Designing a nanobody against a DUF3126 domain-containing protein

A phenylalanine, flanked by glutamates on the target's strands, marked the site studied here. Nearby lay a loop running lysine, proline, threonine, alanine, proline. The target was a DUF3126 domain-containing protein from Pseudomonadota, and the binder was a nanobody of 123 residues. All structures and binding outcomes below were computed predictions, and none was measured.

Target sequence: MQAQDVGRLQHYLRGVFGNNRLSVKPPAKPTAPVEVYVGEEFLGVLHRDDEEGEISYAFHMVILDEDLPV

Starting nanobody: EVQLVESGGGVVQPGGSLRLSCAASGFIAMILAMYWYRQAAGIERELIASINLFGDIWYVDSVKGRFTISRDNSENTMYLQMNSLRAEDTGLYYCTADIVIKDGGLLKEHEYWGQGTLVTVSS

Computed backbone of the complex, before any changes:
Amino acid sequence: MQAQDVGRLQHYLRGVFGNNRLSVKPPAKPTAPVEVYVGEEFLGVLHRDDEEGEISYAFHMVILDEDLPV
Amino acid sequence: EVQLVESGGGVVQPGGSLRLSCAASGFIAMILAMYWYRQAAGIERELIASINLFGDIWYVDSVKGRFTISRDNSENTMYLQMNSLRAEDTGLYYCTADIVIKDGGLLKEHEYWGQGTLVTVSS
């Protein structure tokens, strides 16, 4: 995932979610996933998929069962 | 509490092979990426291989074609198959990971490390 993709993804996601506190953090290490936050809260990761000659981005939100309402 | 334990190190002759394991245990919700580092005497730790939850893999140039990283998600275990070993591969091999812990869903990056497993390549 390139640095220019991170900025474009951040802009897009802020628009879609209506939240300027959303940030996309570039990977610090090779194969480290690209991380998505709101403020300081970790939401999940982005994965670039370019199989079959088409580029797409999947947002994998991490939701723990223990965080769901009882 | 999260714990990483490396194993599989030993003494081999040049051209030999070893398979290293890194087993993660504890209060783990998800492992986003796992990393192998090595440390030769007098040198800082060097990242040599990494794998993420999507199966993306990276190697440092000095080990490409000789080392193969793999991951067993059902066991929270990562492996490093080391072939065609050379004297310069001698060192302590450490694993670390980027882990989402069960309590609170916090992401911990490179916070937990094993004690290392020693690889010695000598004739």

Residues are numbered sequentially along each chain, without an antibody numbering scheme. At the start, the binder's CDR1 lay against target residues including F42, V45 and V62, CDR2 met the target's P30, T31 and H47, and CDR3 reached its E35, F42 and E66. Each trial mutated the best design so far, called the reference, and was compared with it.

In trial 1, adding A33Y to CDR1 was predicted to make binding far weaker. The alanine had only grazed target T31 and P33, and the tyrosine variant could not be placed on the target reliably. There was probably too little room for a ring beside this loop.

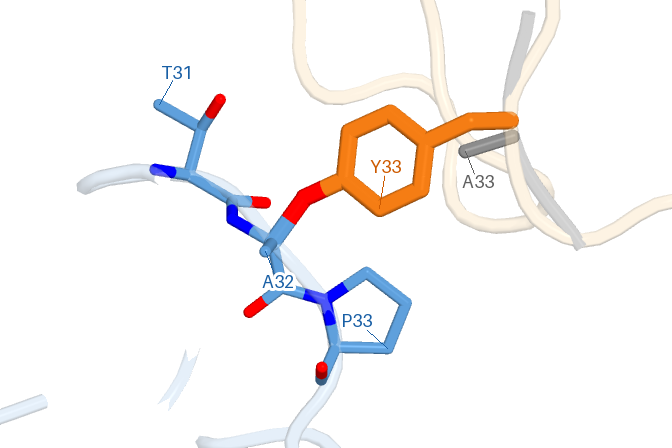
A33Y beside target T31, A32 and P33, with the old side chain gray, the new one orange and target residues blue. In every panel, a dashed line is a polar contact in that particular model; the text counts only contacts that most of the models share.

In trial 2, the modelled complex carrying D56E in CDR2 held about as tightly as the reference. The aspartate had rested against target T31 and hydrogen-bonded to target H47. The longer glutamate kept only the T31 contact, suggesting that the bond was worth little here.

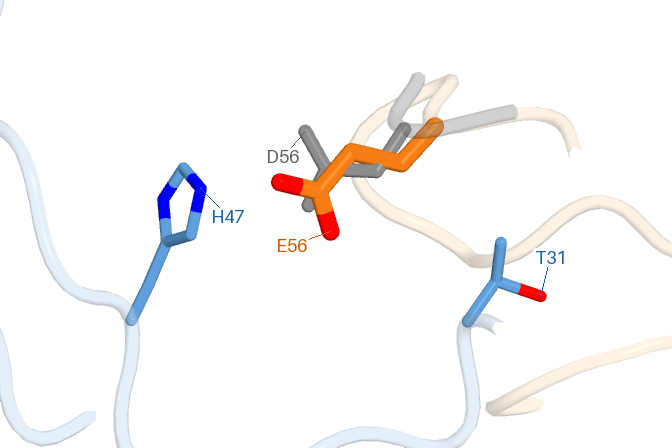
D56E with target T31 and H47.

In trial 3, the CDR2 variant S50T looked like neither a better nor a worse binder in the prediction. Threonine retained a hydroxyl and, like serine, hydrogen-bonded to the target's P30 backbone and to its T31. The extra methyl group apparently fitted without adding anything.

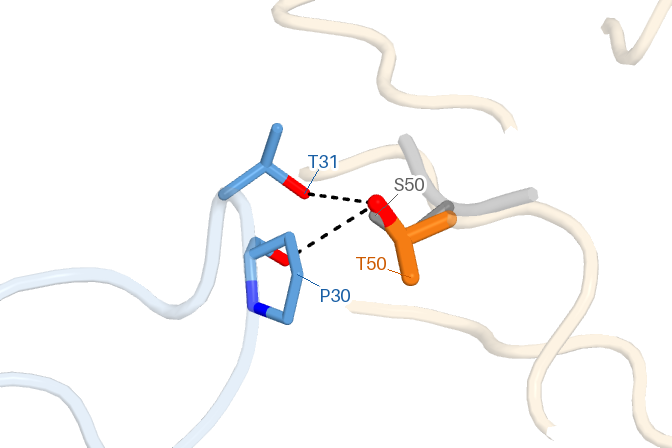
S50T with target P30 and T31.

When trial 4 introduced S50H, F54T and D56Q into CDR2, predicted binding weakened greatly. The original serine and aspartate had supplied hydrogen bonds, while the phenylalanine had covered target V45, H47 and H60. No dependable bound arrangement emerged for the variant. Crowding at binder position 50 or loss of the ring at 54 could have been responsible, but neither was tested alone.

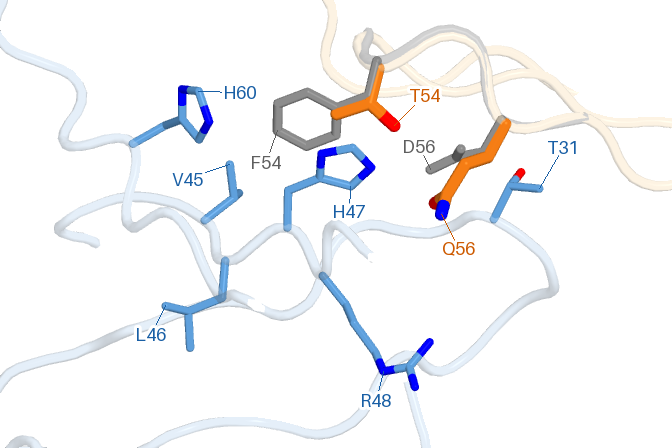
F54T and D56Q, laid onto the earlier design's pose, near target T31, V45, H47 and H60.

In trial 5, the CDR3 variant D103E was computed to perform better against the target than the reference. The aspartate had sat close to the like charge of target E66, whereas the glutamate made no lasting contact, so the longer side chain may have escaped a repulsion. Elsewhere, binder L32 reached target E35, binder L53 reached target V45, and binder D98 formed a salt bridge with target K29, although some contacts went, including the hydrogen bond to target H47. This variant replaced the starting design as the reference.

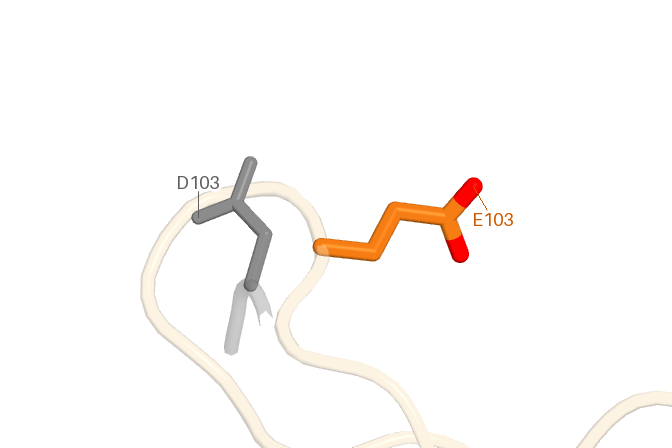
D103E, with the old binder laid onto the new pose and no target residue close enough to draw.

Trial 6 flagged H110Y in CDR3 as probably indistinguishable from the reference in predicted binding. The histidine had already lost its contact with target K29 in the previous trial, and tyrosine found no steady partner either.

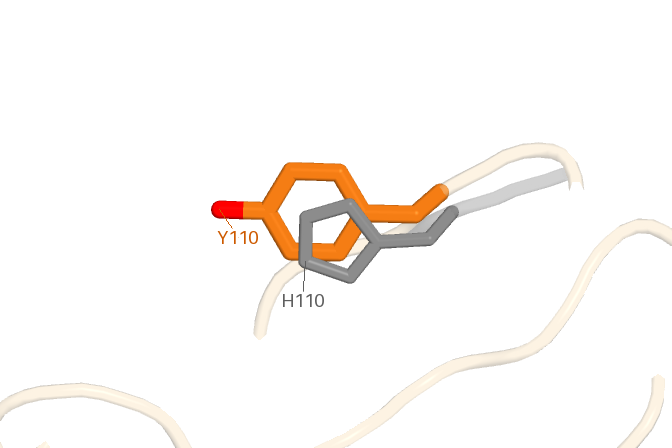
H110Y, with no target residue close enough to draw.

In trial 7, adding W58Y in CDR2 with E103D and L106R in CDR3 was expected to make no real difference to binding. Tyrosine lay against target P30 as tryptophan had, and arginine took over leucine's contact with target E41. The restored aspartate had no steady contact this time, so any advantage of glutamate at binder position 103 may have depended on its surroundings. The reference kept E103.

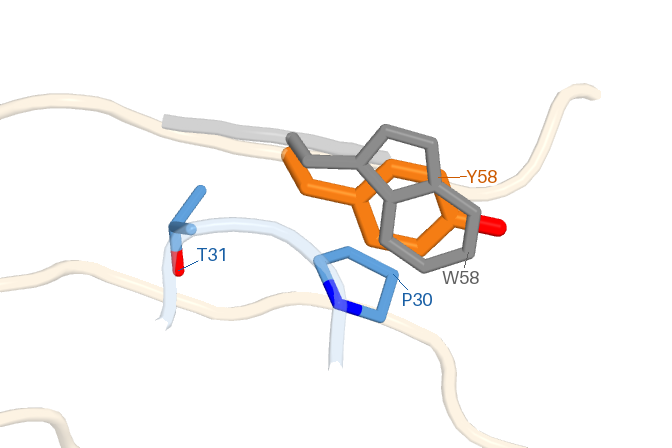
W58Y with target P30 and T31.

In trial 8, the complex carrying L32F in CDR1 was predicted to hold less tightly than the reference. Leucine had nestled among target P33, E35, F42 and V45, and phenylalanine exchanged the E35 contact for target V62. Binder L53 came away from the target, while binder D98 lost its salt bridge and lay near the like charge of target E35. The larger ring plausibly disturbed the fit of its neighbours.

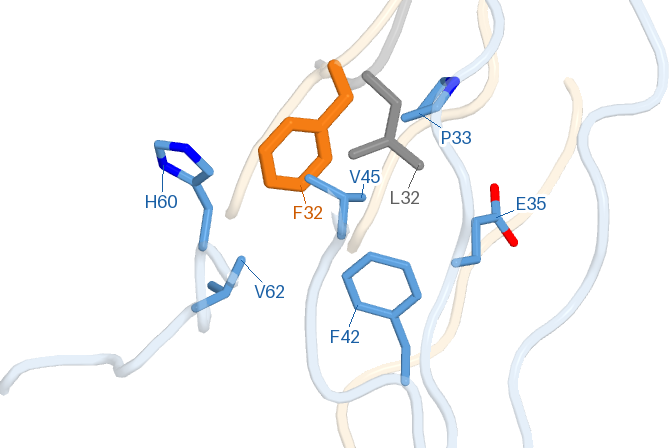
L32F among target P33, E35, F42, V45 and V62.

In trial 9, the CDR3 variant K108L looked no better and no worse than the reference in the model. Lysine had formed a salt bridge with target E40, which leucine merely brushed. Such bridges often yield little, because both charges give up contact with water to form them.

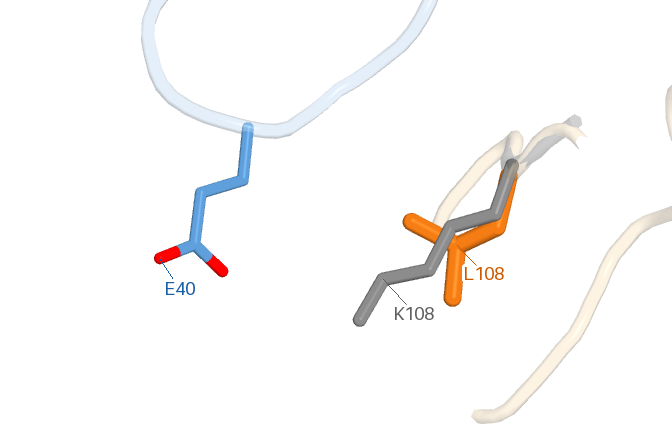
K108L with target E40.

When trial 10 introduced N52H into CDR2, computed binding weakened sharply. Asparagine had leaned on target T31 and hydrogen-bonded to its backbone, whereas histidine touched target P33 instead. Binder S50 also lost its bond to the backbone of target P30. The compact amide seemed to support a set of backbone hydrogen bonds that a ring could not preserve.

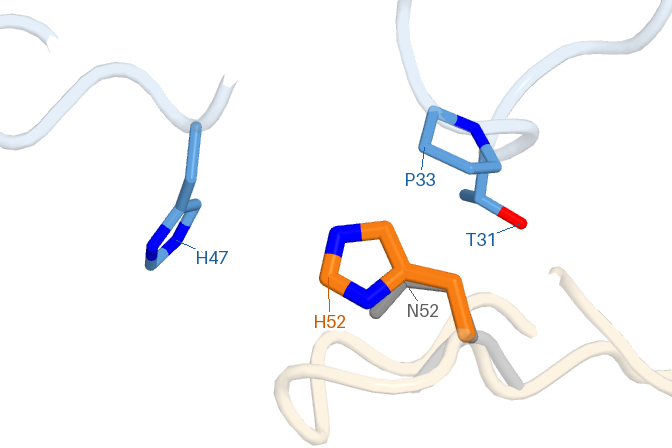
N52H with target T31, P33 and H47.

In trial 11, adding D98A to CDR3 was predicted to leave binding about the same. Alanine gave up the salt bridge with target K29, but the binder's framework Y37 gained a hydrogen bond to that lysine, perhaps in compensation. Loss of this bridge was therefore unlikely to explain trial 8 by itself.

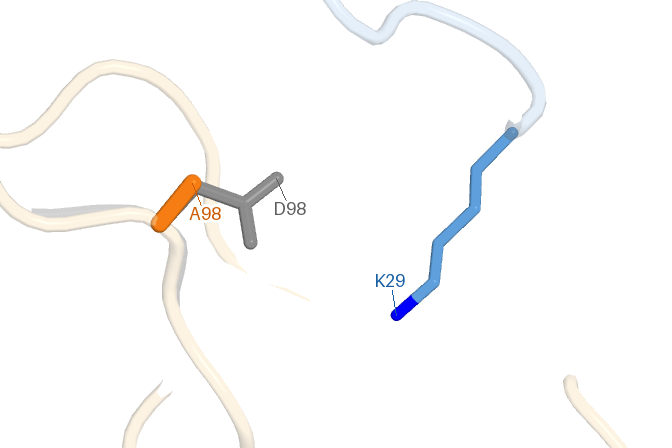
D98A with target K29.

In trial 12, the modelled complex carrying L32G in CDR1 held about as tightly as the reference. Leucine's contacts with target P33, E35, F42 and V45 shrank to a faint touch on P33, while binder M30 picked up target F42 and V45. Taken with L32F, this suggested that a gap here was easier to accommodate than extra bulk.

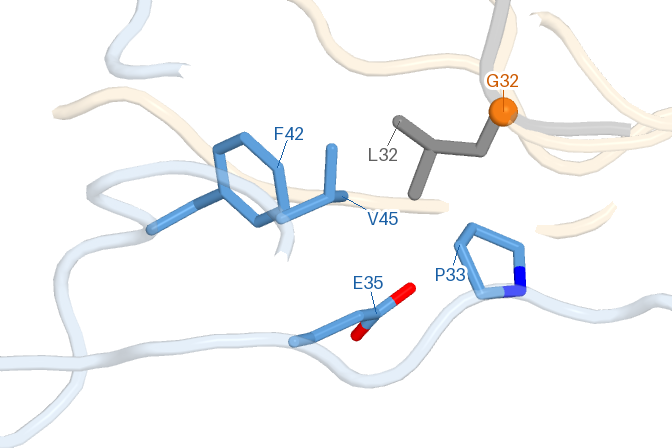
L32G with target P33, E35, F42 and V45.

In trial 13, the CDR3 variant E111R was predicted to perform worse against the target than the reference. Glutamate had formed a salt bridge with target K29. Arginine still touched that lysine but set a positive charge beside it, and the bridge from binder D98 disappeared as well. Trading attraction for repulsion was the likely cost.

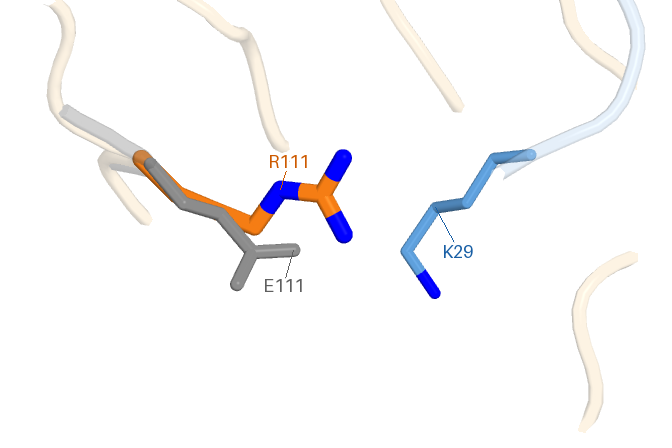
E111R with target K29.

Trial 14 flagged the combination of A29V in CDR1, D56E in CDR2 and E109K in CDR3 as probably tighter than the reference in predicted binding. Valine settled against target L64, which alanine had scarcely reached, and binder E56 added a hydrogen bond to target H47. At binder position 109, glutamate had hydrogen-bonded to target Y37 but faced the like charge of target E35, whereas lysine formed a salt bridge with that acid. The binder's own Y37 also bonded to target K29.

The charge reversal was an appealing explanation, especially as D56E alone had been neutral in the starting design, but no trial isolated it. All three mutations joined D103E in the new reference.

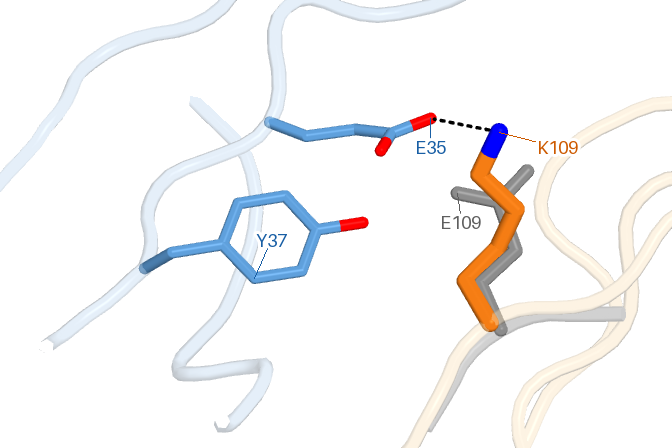
E109K with target E35 and Y37.

In trial 15, the variant with L53F and F54H in CDR2 and K108Y in CDR3 looked like a worse binder in the prediction. Binder F53 added target V45 to the existing contact with target P33, and binder Y108 lay more fully on target E40 than lysine had. Binder H54 kept target H47 and H60 but lost V45, and binder M30 and L107 both left target V62. Poorer hydrophobic packing may have outweighed the gains, though the blame could not be assigned to one mutation.

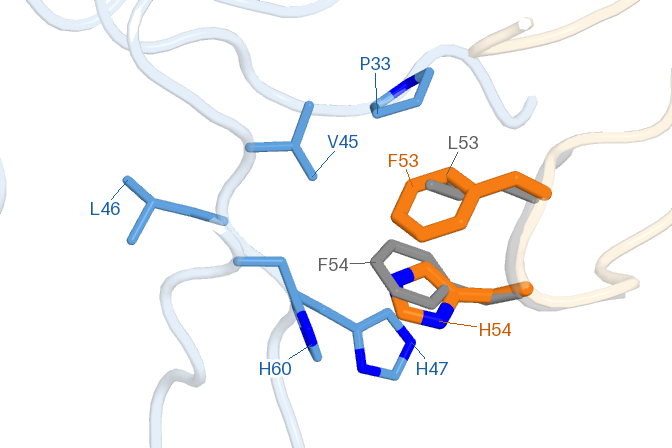
F54H and L53F with target P33, V45, H47 and H60.

When trial 16 introduced I51L into CDR2 with L106H and K109Y in CDR3, predicted binding fell steeply. Binder position 51 still only skimmed target T31, and binder H106 added a hydrogen bond to the contact with target E41. Binder Y109 lay against target E35 without the former salt bridge, and binder Y37 lost its bond to target K29. This was consistent with a role for the positive charge at 109, without proving it.

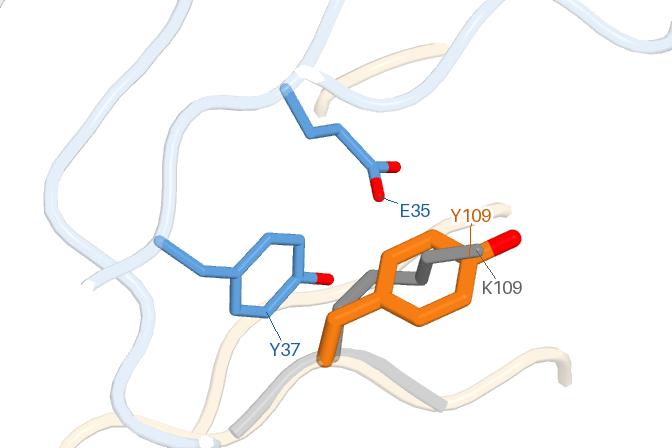
K109Y with target E35 and Y37.

In trial 17, the CDR1 variant Y35R was computed to perform on par with the reference. Both side chains lay along target K29, although arginine brought a like charge close to it. The contacts did not explain why this was tolerated when E111R had not been.

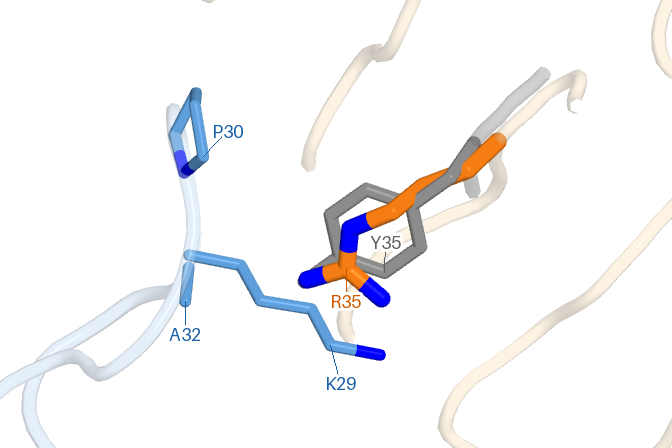
Y35R with target K29, P30 and A32.

Trial 18 flagged L106I in CDR3 as probably no different from the reference in modelled binding. Isoleucine, similar in size and character to leucine, kept the contact with target E41. Neighbouring binder L107 let go of target L64 at no evident cost.

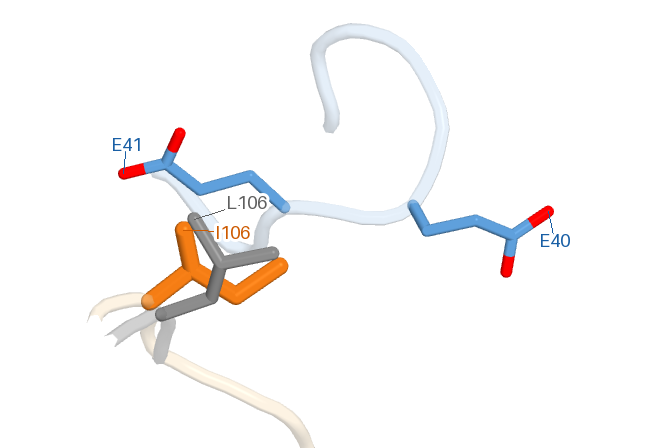
L106I with target E40 and E41.

In trial 19, adding L32N in CDR1 with S50L and N52E in CDR2 was predicted to make binding far weaker. Binder N32 replaced leucine's broad packing with a hydrogen bond to target E35. Binder L50 had no hydroxyl to offer, and binder E52 moved onto target P33, so the hydrogen bonds from these positions to target P30 and T31 vanished. The resemblance to trial 10 pointed to those bonds, although the three mutations could not be separated.

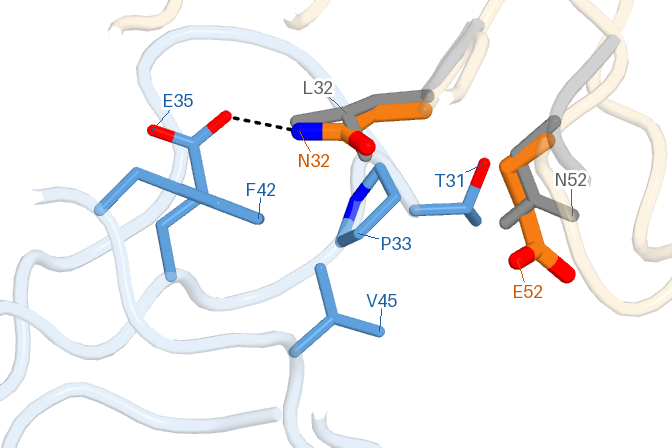
L32N and N52E with target T31, P33, E35, F42 and V45.

The best design overall came from trial 14 and carried A29V, D56E, D103E and E109K. It was predicted to bind far better than the starting nanobody, with a confidently modelled interface.

Final nanobody: EVQLVESGGGVVQPGGSLRLSCAASGFIVMILAMYWYRQAAGIERELIASINLFGEIWYVDSVKGRFTISRDNSENTMYLQMNSLRAEDTGLYYCTADIVIKEGGLLKKHEYWGQGTLVTVSS

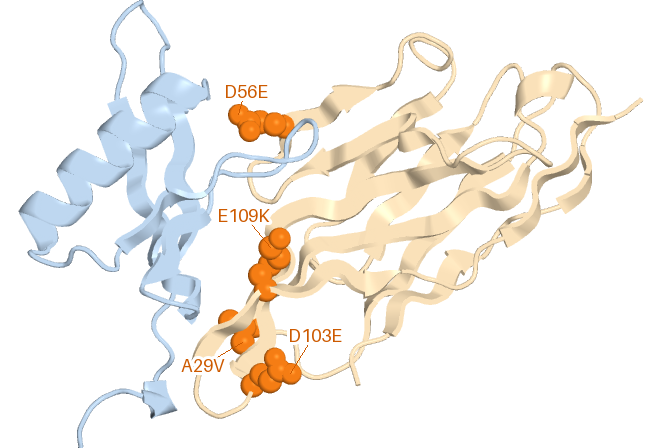
The whole final complex, with the target pale blue, the binder pale orange and the side chains that differ from the start as orange spheres.

The predictions favored a binder that met the target's P30 and T31 with compact polar side chains: serine or threonine at binder position 50 and asparagine at 52, with a small alanine at 33. Hydrophobic contacts surrounded these hydrogen bonds. In the best design, binder F54 covered target V45, H47 and H60, an aromatic ring at binder position 58 rested on target P30, and binder V29, M30, V100 and L107 shared the target's F42, V62 and L64.

The favored charges complemented the target's, with binder E111 facing target K29, binder K109 facing target E35, and the acid at binder position 103 clear of target E66. Support for binder F54 and K109 came only from combined mutations, while binder positions 35, 98, 106, 108 and 110 each tolerated a single substitution. The predictions argued against rings at binder positions 32, 33 and 52, a positive charge at 111, and mutations that gave up the hydrogen bonds to the backbone of the target's loop.